The target is an RHS repeat protein from Alphaproteobacteria, possibly a single domain of it.

Target sequence: MANKRITDLQAKTLPYAGGEVGVVDDGTTTYRADLRYWGLANAAMTYNPDGTMATLTKAGRTTTFTYTDGVLTGTSDGAVSRTFGYDGSGRMTSVTVS

Starting antibody Fv, with VH and VL each numbered sequentially: VH: QVQLQESGPGLVAPSQSLSITCTVSGFSLTDYSVNWVRQPPGKGLEWLGMIRAEGNIYYNSALKSRLSISKDNSKSQVFLKMNSLHTDDTARYYCARLFSYNMDYWGQGTTVTVSS VL: DIVLTQSPASLSASVGETVTITCRASGNVDDRLAWYQQKQGKSPQLLVYYADNLADGVPSRFSGSGSGTQYSLKINSLQPDDFGSYYCQHHDNFRYTFGGGTKLEIK

Predicted starting complex, target first:
């Protein structure tokens, strides 16, 4: 079994799942990741009546935002949920992923 | 539209209890906290307490022994009770919604006079 | 407990003048300070939050500034509708405190 170097990587086909790096090597070929598709997807937003963002749709995935007192308490995209904790002064102190 | 409206007794005798109802519309009490604030005639604003959207209650420490705040989420109502009234408790009483740690919408207030 | 001391307690000024109202805290409030306006016979309204952010719909002739223990509200080009009382407010740990107020009278 030959050792693989970064320069040996092949390009990952679109769409990217996230977490991909800019340089890919599969042990035979070094590839460039096309950064036009990484992190540059168009986005669409909707808003609640109080002006807070209700949803963000990017790369075919919709994230829903939840609030208490207009302060962000959570996000969910159907696969991953986040809950945000705050101290008594209103500073964010934790993110819990589930 | 967001609205808050206070309803209270108007005139109350000393040593009795005060009960005021804040009826809200245009938002849910499960999503927003509500504050109580009073203002004696010709004087400044005094924060009395707050009931949080999740149900936790915070009081002005100087008045805590006489105050009780509660709510009924299904009726969109927040309640203030104050015991052992004194004439110094004569004031206009307001409820106000919390948004981003500030009071963005206020009711018009209800005047309570404590007099024999 | 933080005490907020406003000065002056009252103030008279003419339409078109610029005025500054101050709020001194007995300890660092870390910009958790808001300003409210109460016009004669009306409920209070939020003007400024987190020391220097204008609430929606507030004219740009109002501005907040300050840090630590010293904060100010400035009103440029006073209008007849600006008379009334102004209150600073601090919050910490879900507890709220108001300053004593400043009464602004228009000549």
């Amino acid at each position: 079994m030959a050792n693989k170097r970064i320069t040996d990587l092949q390009a990952k086909t679109l769409p990217y799942a996230g977490g991909e790096v800019g340089v890919v090597d599969d042990g035979t070929t070094t590839y460039r990741a096309d950064l036009r598709y990484w992190g540059l997807a168009n986005a669409a937003m909707t808003y609640n009546p109080d002006g807070t963002m209700a949803t963000l749709t990017k790369a075919g995935r919709t994230t829903t935002f939840t609030y208490t007192d207009g302060v962000l308490t959570g996000t969910s995209d159907g696969a991953v949920s986040r809950t945000f904790g705050y101290d008594g002064s209103g500073r964010m102190t934790s993110v819990t992923v589930s | 539209q967001v609205q808050l409206q206070e309803s209270g007794p108007g005139l109350v005798a000393p040593s009795q209890s005060l009960s005021i109802t804040c009826t809200v519309s245009g938002f849910s009490l499960t999503d927003y906290s509500v504050n109580w604030v009073r203002q004696p005639p010709g004087k400044g604003l005094e924060w009395l307490g707050m009931i949080r959207a999740e149900g936790n209650i915070y009081y002005n420490s100087a008045l805590k022994s006489r105050l009780s705040i509660s709510k009924d989420n299904s009726k969109s109502q927040v309640f203030l009770k104050m015991n052992s009234l004194h004439t110094d408790d004569t004031a206009r009483y307001y409820c106000a919604r919390l948004f981003s740690y500030n009071m963005d919408y206020w009711g018009q207030g209800t005047t309570v006079t404590v007099s024999s | 407990d933080i005490v907020l001391t406003q000065s002056p307690a009252s103030l008279s000024a003419s339409v078109g003048e610029t005025v500054t109202i101050t709020c001194r805290a007995s300890g660092n409030v870390d910009d958790r300070l808001a300003w409210y306006q109460q016009k004669q016979g009306k409920s209070p309204q939020l003007l400024v939050y987190y020391a220097d952010n204008l609430a929606d719909g507030v004219p740009s002739r109002f501005s907040g500034s300050g840090s630590g223990t010293q904060y100010s509200l400035k009103i440029n080009s006073l209008q007849p509708d600006d008379f009334g009382s102004y209150y600073c407010q601090h919050h910490d740990n879900f507890r709220y405190t108001f300053g004593g107020g400043t009464k602004l009278e228009i000549k």

All structures and binding outcomes here are computed predictions, and none is an assay measurement.

## Candidate 1: VL 94

The edit is tyrosine in place of VL Phe94, a CDR-L3 residue that only grazes target Gly88. The candidate is predicted to bind better than the starting design and becomes the template. Tyr94 lies against target Asp87 and Gly88 and forms a backbone-to-backbone hydrogen bond with Gly88. The gain probably reflects closer seating of the two loops, since the added hydroxyl has no evident partner.

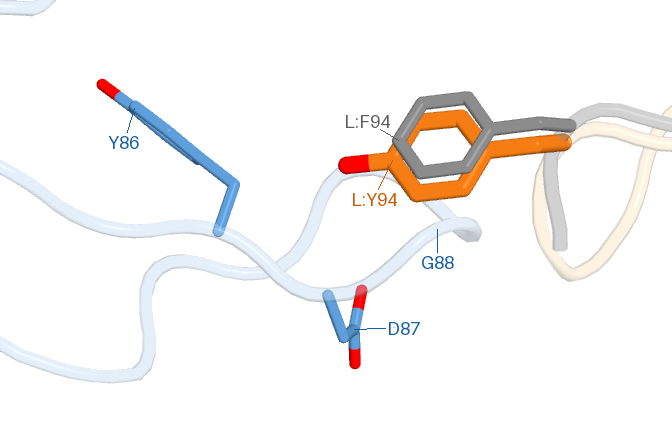
Tyrosine in place of VL Phe94 near target Tyr86, Asp87 and Gly88, with the old side chain gray, the new one orange and target residues blue. Throughout, dashed lines are the polar contacts of just the one model drawn; some don't hold up in repeat predictions, and the text doesn't count them.

## Candidate 2: VH 98, VL 93 and 94

Tryptophan goes in place of VH Leu98, which rests against target Asp69. Tyrosine replaces VL Asn93, whose backbone bonds to target Gly88 and Ser89, and phenylalanine replaces neighboring VL Tyr94. Predicted binding is far worse, so the template stays. No reliable binding arrangement emerges. The larger rings may crowd the interface, but no single edit can be blamed.

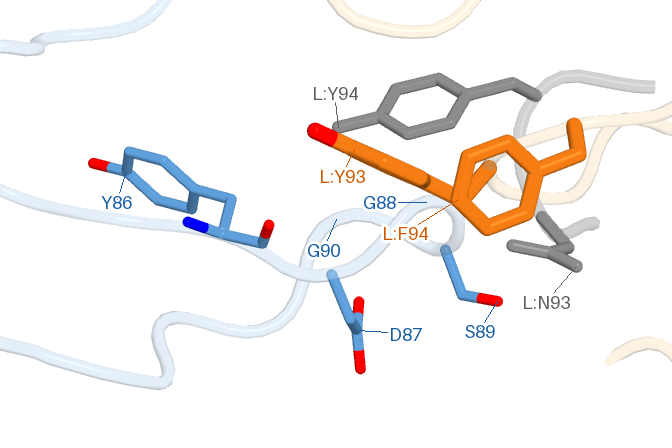
Phenylalanine at VL 94 and tyrosine at VL 93, overlaid on the template's pose beside target Tyr86 through Gly90.

## Candidate 3: VH 98

This candidate has glycine in place of VH Leu98, the CDR-H3 side chain against target Asp69. It is predicted to bind worse and is dropped. Gly98 hardly reaches Asp69, while VH Phe99 picks up that contact and loses target Thr52. Leucine likely both fills this space and positions its neighbor.

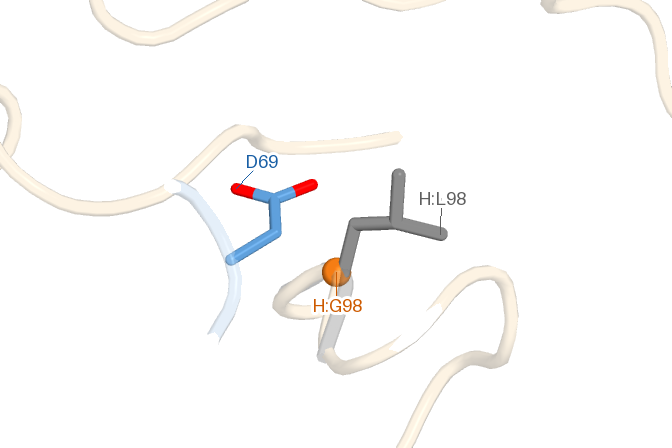
Glycine in place of VH Leu98, shown with target Asp69.

## Candidate 4: VH 99

Isoleucine goes in place of VH Phe99, whose ring covers target Asp50, Thr52 and Gly70. The result is predicted to bind worse, and the template is unchanged. Ile99 merely brushes target Asp69 and Gly70, although VH Tyr101 gains contact with target Gly88. A short, branched side chain seems unable to span the patch that the flat ring covers.

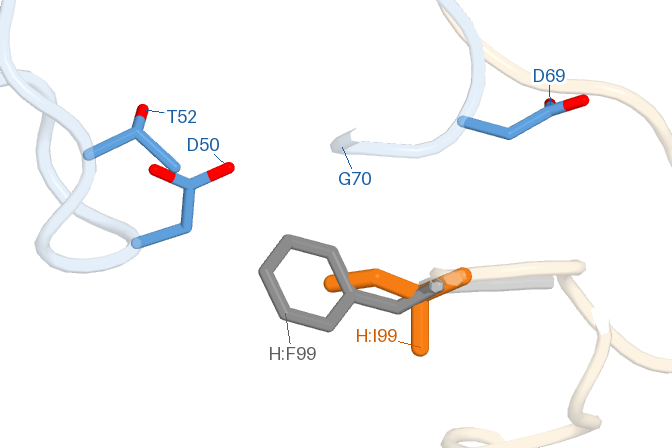
Isoleucine in place of VH Phe99, with target Asp50, Thr52, Asp69 and Gly70.

## Candidate 5: VH 31

The edit is threonine in place of VH Asp31, in CDR-H1, which shares a backbone hydrogen bond with target Asp69. Predicted binding is about the same, so Asp31 stays. Thr31 makes the same bond, suggesting that the main chain matters more here than the charge.

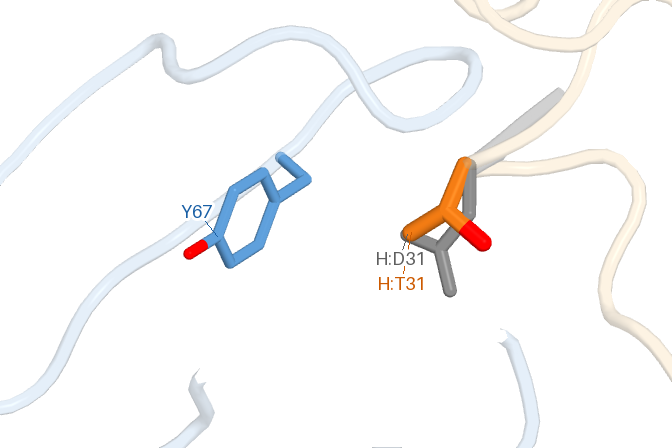
Threonine in place of VH Asp31, near target Tyr67.

## Candidate 6: VL 94

Asparagine goes in place of VL Tyr94, which contacts target Asp87 and Gly88 and bonds to the Gly88 backbone. The candidate is predicted to bind about as well as the template, which keeps tyrosine. Asn94 loses Asp87 but retains both its packing and its bond with Gly88. Holding that glycine apparently does not require an aromatic ring.

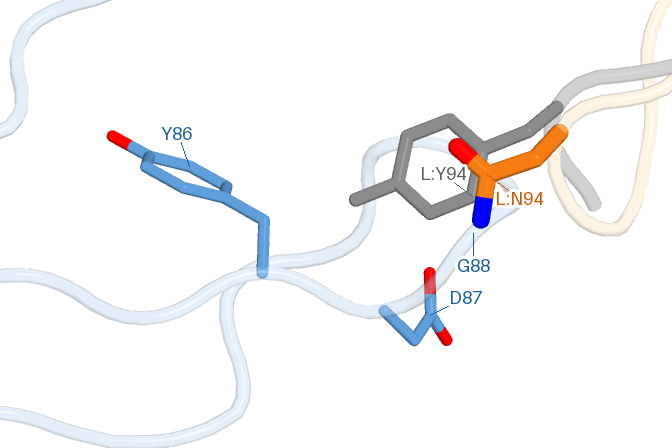
Asparagine in place of VL Tyr94, beside target Tyr86, Asp87 and Gly88.

## Candidate 7: VH 31, VL 32 and 94

Tryptophan goes in place of VH Asp31, a backbone partner of target Asp69. Histidine replaces VL Arg32, which leans on target Ser89, and leucine replaces VL Tyr94 at target Asp87 and Gly88. Together they are predicted to bind worse and are discarded.

Trp31 keeps the backbone bond, and VL Asn93 gains packing with Gly88. However, His32 only skims Ser89, and Leu94 only skims Gly88, losing the bond. A looser VL contact is a plausible cause, though the edits are not separated.

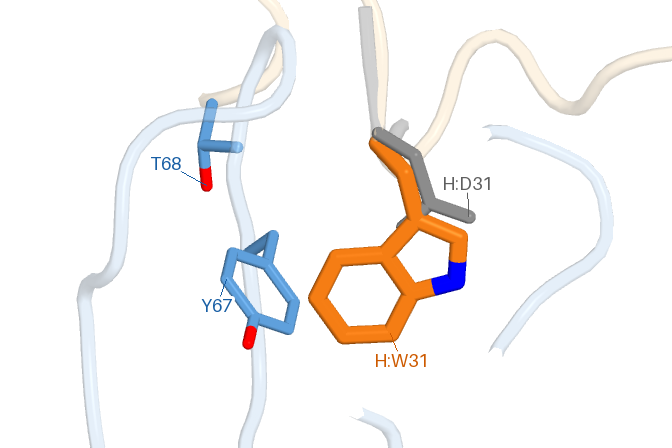
Tryptophan in place of VH Asp31, near target Tyr67 and Thr68.

## Candidate 8: VL 29, 92 and 94

Isoleucine goes in place of VL Val29, which has no consistent target contact. Glutamate replaces VL Asp92, hydrogen-bonded to target Ser89, and phenylalanine replaces VL Tyr94 at target Asp87 and Gly88. The prediction shows little change in binding, and none is carried forward.

Ile29 remains out of contact, and Glu92 only grazes target Gly88 and Ser89. Phe94 now holds the Gly88 backbone bond that it lacks in the starting design, so that bond seems to depend on its surroundings as well as on the side chain.

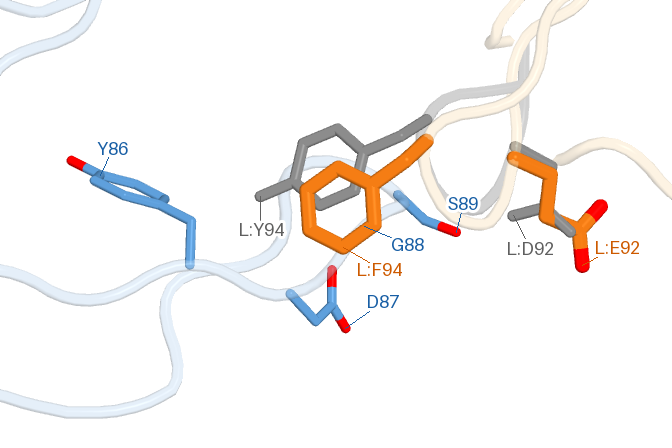
Phenylalanine at VL 94 and glutamate at VL 92, with target Tyr86 through Ser89.

## Candidate 9: VH 101

The edit is leucine in place of VH Tyr101, which sits against target Val71 and Gly90. This one is predicted to bind worse and is set aside. Leu101 loses Val71 and makes only faint contact with target Gly88, Ser89 and Gly90. Tyrosine's longer, flatter side chain probably bridges the strand and loop as leucine cannot.

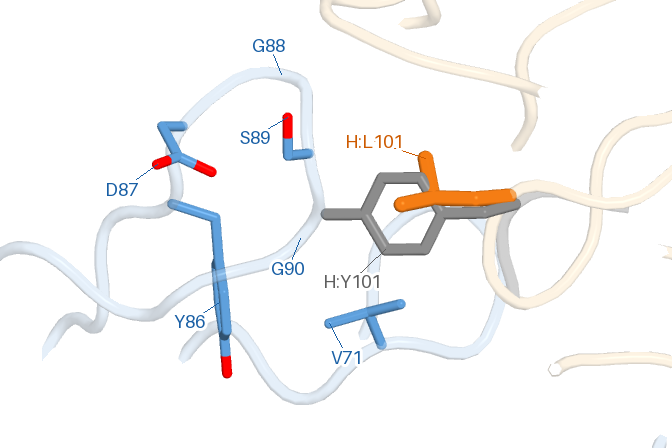
Leucine in place of VH Tyr101, with target Val71 and Tyr86 through Gly90.

## Candidate 10: VH 98

Histidine goes in place of VH Leu98, next to target Asp69. Binding is predicted to be worse, so leucine remains. His98 still lies against Asp69, and VH Phe99 now does too, so the contacts alone do not explain the loss. Considering glycine as well, this position may prefer leucine's particular shape and nonpolar bulk.

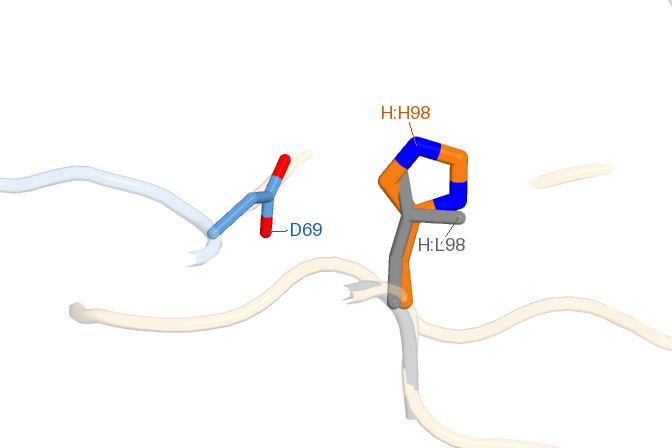
Histidine in place of VH Leu98, shown with target Asp69.

## Candidate 11: VH 100

This candidate has arginine in place of VH Ser100, a CDR-H3 residue whose backbone bonds to that of target Asp69. It is predicted to bind better and becomes the template, alongside the earlier VL Tyr94. Arg100 keeps the bond, lies along target Gly70 and hydrogen-bonds to its backbone. Glycine leaves its main chain accessible, which likely suits a long hydrogen-bond donor. Positive charge may also help near the target's aspartates, though no new salt bridge appears.

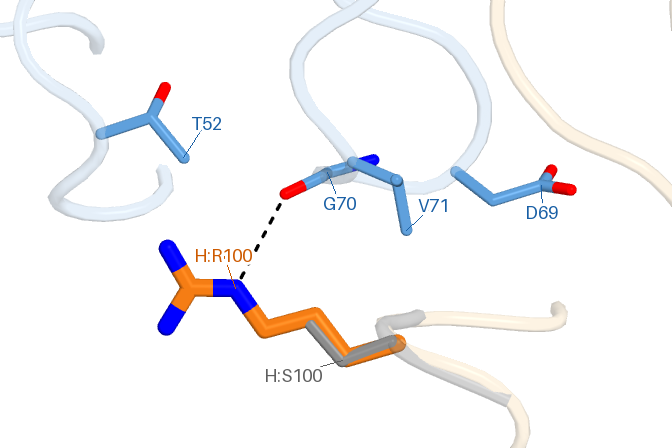
Arginine in place of VH Ser100, with target Thr52, Asp69, Gly70 and Val71.

## Candidate 12: VH 53

Proline goes in place of VH Ala53, a CDR-H2 residue just within reach of target Thr68. The candidate is predicted to bind much like the template and is not adopted. Pro53 sits more fully against Thr68, but this small contact evidently adds little on its own.

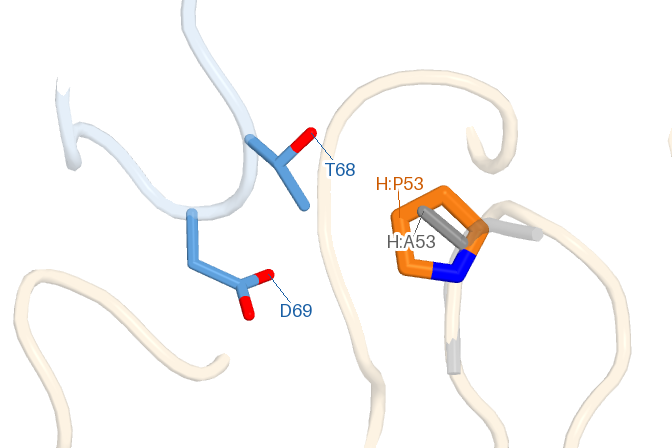
Proline in place of VH Ala53, near target Thr68 and Asp69.

## Candidate 13: VH 52, 99 and 100

Glycine goes in place of VH Arg52, the salt-bridge partner of target Asp69. Tryptophan replaces VH Phe99 over target Asp50, Thr52 and Gly70, and aspartate replaces VH Arg100, which bonds to target Asp69 and Gly70. The combination is predicted to bind far worse and is dropped. It yields no trustworthy complex. Removing both arginines and adding an acid beside an acidic loop could be responsible, as could the larger ring.

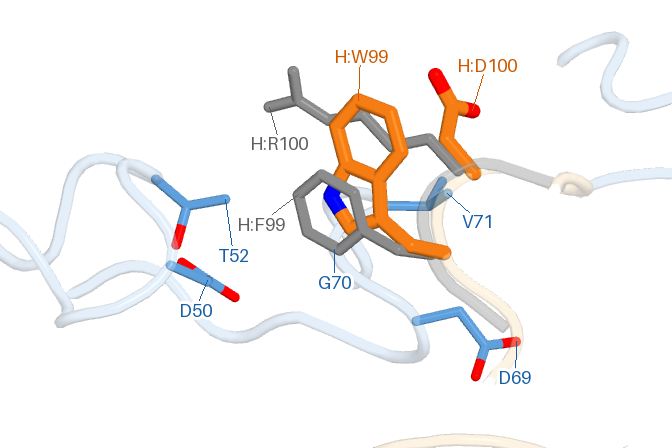
Aspartate at VH 100 and tryptophan at VH 99, overlaid on the template's pose with target Asp50, Thr52, Asp69, Gly70 and Val71.

## Candidate 14: VL 93

The edit is serine in place of VL Asn93, which has a backbone hydrogen bond with target Gly88. Predicted binding hardly changes, and Asn93 stays. Ser93 keeps that bond and adds a backbone bond to target Ser89, while VH Tyr101 gains contact with Gly88. This position appears to work through its main chain, which either small polar residue can supply.

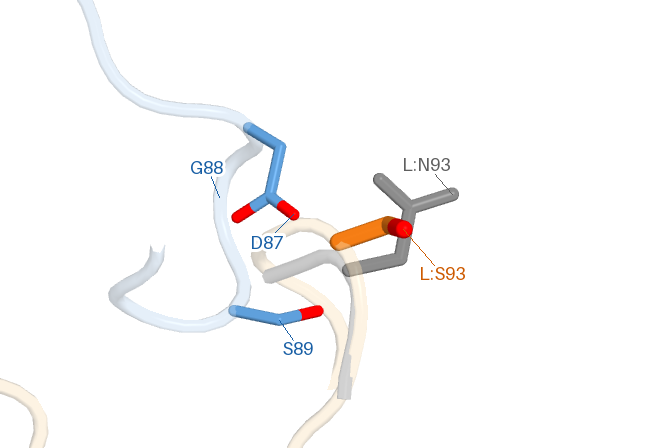
Serine in place of VL Asn93, beside target Asp87, Gly88 and Ser89.

## Candidate 15: VH 32

Histidine goes in place of VH Tyr32, which hydrogen-bonds to target Asp50 and rests against target Asp69. The candidate is predicted to bind worse, leaving the template as it is. His32 keeps the Asp69 contact but loses the bond, and VH Phe99 loses target Thr52. The shorter ring probably cannot reach Asp50 as tyrosine's hydroxyl does.

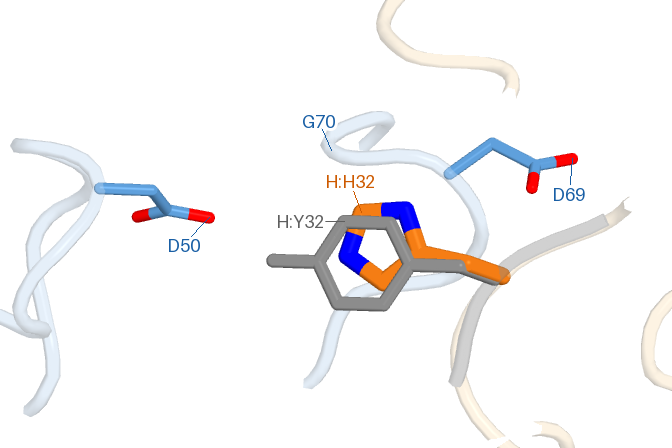
Histidine in place of VH Tyr32, with target Asp50, Asp69 and Gly70.

## Candidate 16: VH 53, VL 91 and 92

Proline goes in place of VH Ala53, at the edge of target Thr68. Serine replaces VL His91, which grazes target Ser89, and glutamate replaces VL Asp92, hydrogen-bonded to that same serine. The candidate is predicted to bind better, and all of its edits enter the template.

Pro53 rests on Thr68, while Ser91 only brushes target Gly88 and Ser89. Glu92 keeps the Ser89 bond and adds a salt bridge to target Arg91. VL Arg32 and Asn93 also gain hydrogen bonds with Ser89. The smaller Ser91 may let the loop settle so that glutamate can reach Arg91. Credit remains shared, since proline alone is neutral, glutamate forms no bridge in candidate 8, and Ser91 is never tried alone.

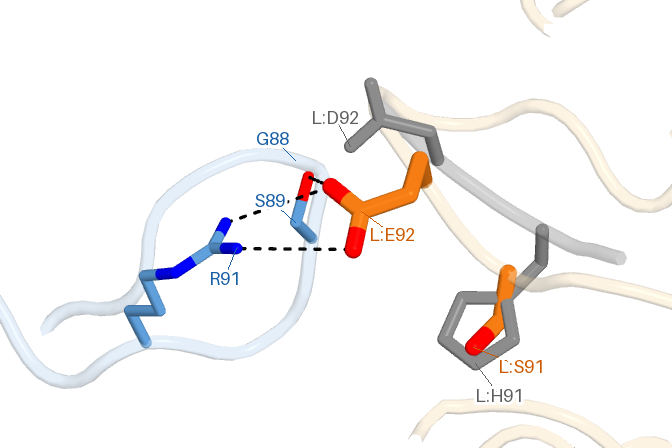
Glutamate at VL 92 and serine at VL 91, with target Gly88, Ser89 and Arg91.

## The final design

Candidate 16 is the best overall, carrying VH Pro53 and Arg100 with VL Ser91, Glu92 and Tyr94. It is predicted to bind far better than the starting design, with moderate confidence in the modelled interface.

Final sequence: VH: QVQLQESGPGLVAPSQSLSITCTVSGFSLTDYSVNWVRQPPGKGLEWLGMIRPEGNIYYNSALKSRLSISKDNSKSQVFLKMNSLHTDDTARYYCARLFRYNMDYWGQGTTVTVSS VL: DIVLTQSPASLSASVGETVTITCRASGNVDDRLAWYQQKQGKSPQLLVYYADNLADGVPSRFSGSGSGTQYSLKINSLQPDDFGSYYCQHSENYRYTFGGGTKLEIK

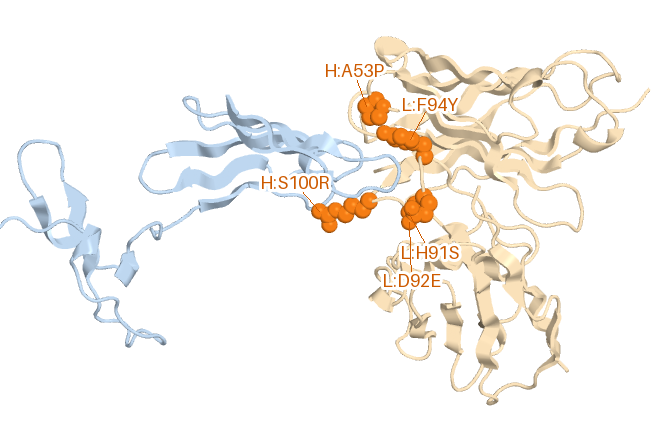
The final complex, with the target pale blue, the binder pale orange and side chains that differ from the start as orange spheres.

## What this target wants

Around target Asp69 and Gly70, the predictions favor VH hydrogen bonds and positive charge. The backbone at VH 31, together with Ser33, Arg52 and Arg100, holds this loop. They also favor leucine at VH 98, phenylalanine at VH 99 over target Asp50 and Thr52, tyrosine at VH 32 to reach target Asp50, and tyrosine at VH 101 across target Val71 and Gly90.

Along target Gly88 to Arg91, the predictions favor close backbone pairing by VL 93 and 94, with asparagine or serine at 93 and tyrosine or asparagine at 94. VL Arg32 holds target Ser89, while the acidic VL Asp30 and Glu92 meet target Arg91, the glutamate doing so in the design that also has VL Ser91.

The predictions argue against shrinking the VH aromatics or exchanging VH Leu98 for glycine or histidine. Less certainly, because the evidence comes from combined edits, they disfavor stripping positive charge from around target Asp69, adding bulky rings at VH 98 and VL 93, and loosening VL's hold on target Gly88 and Ser89.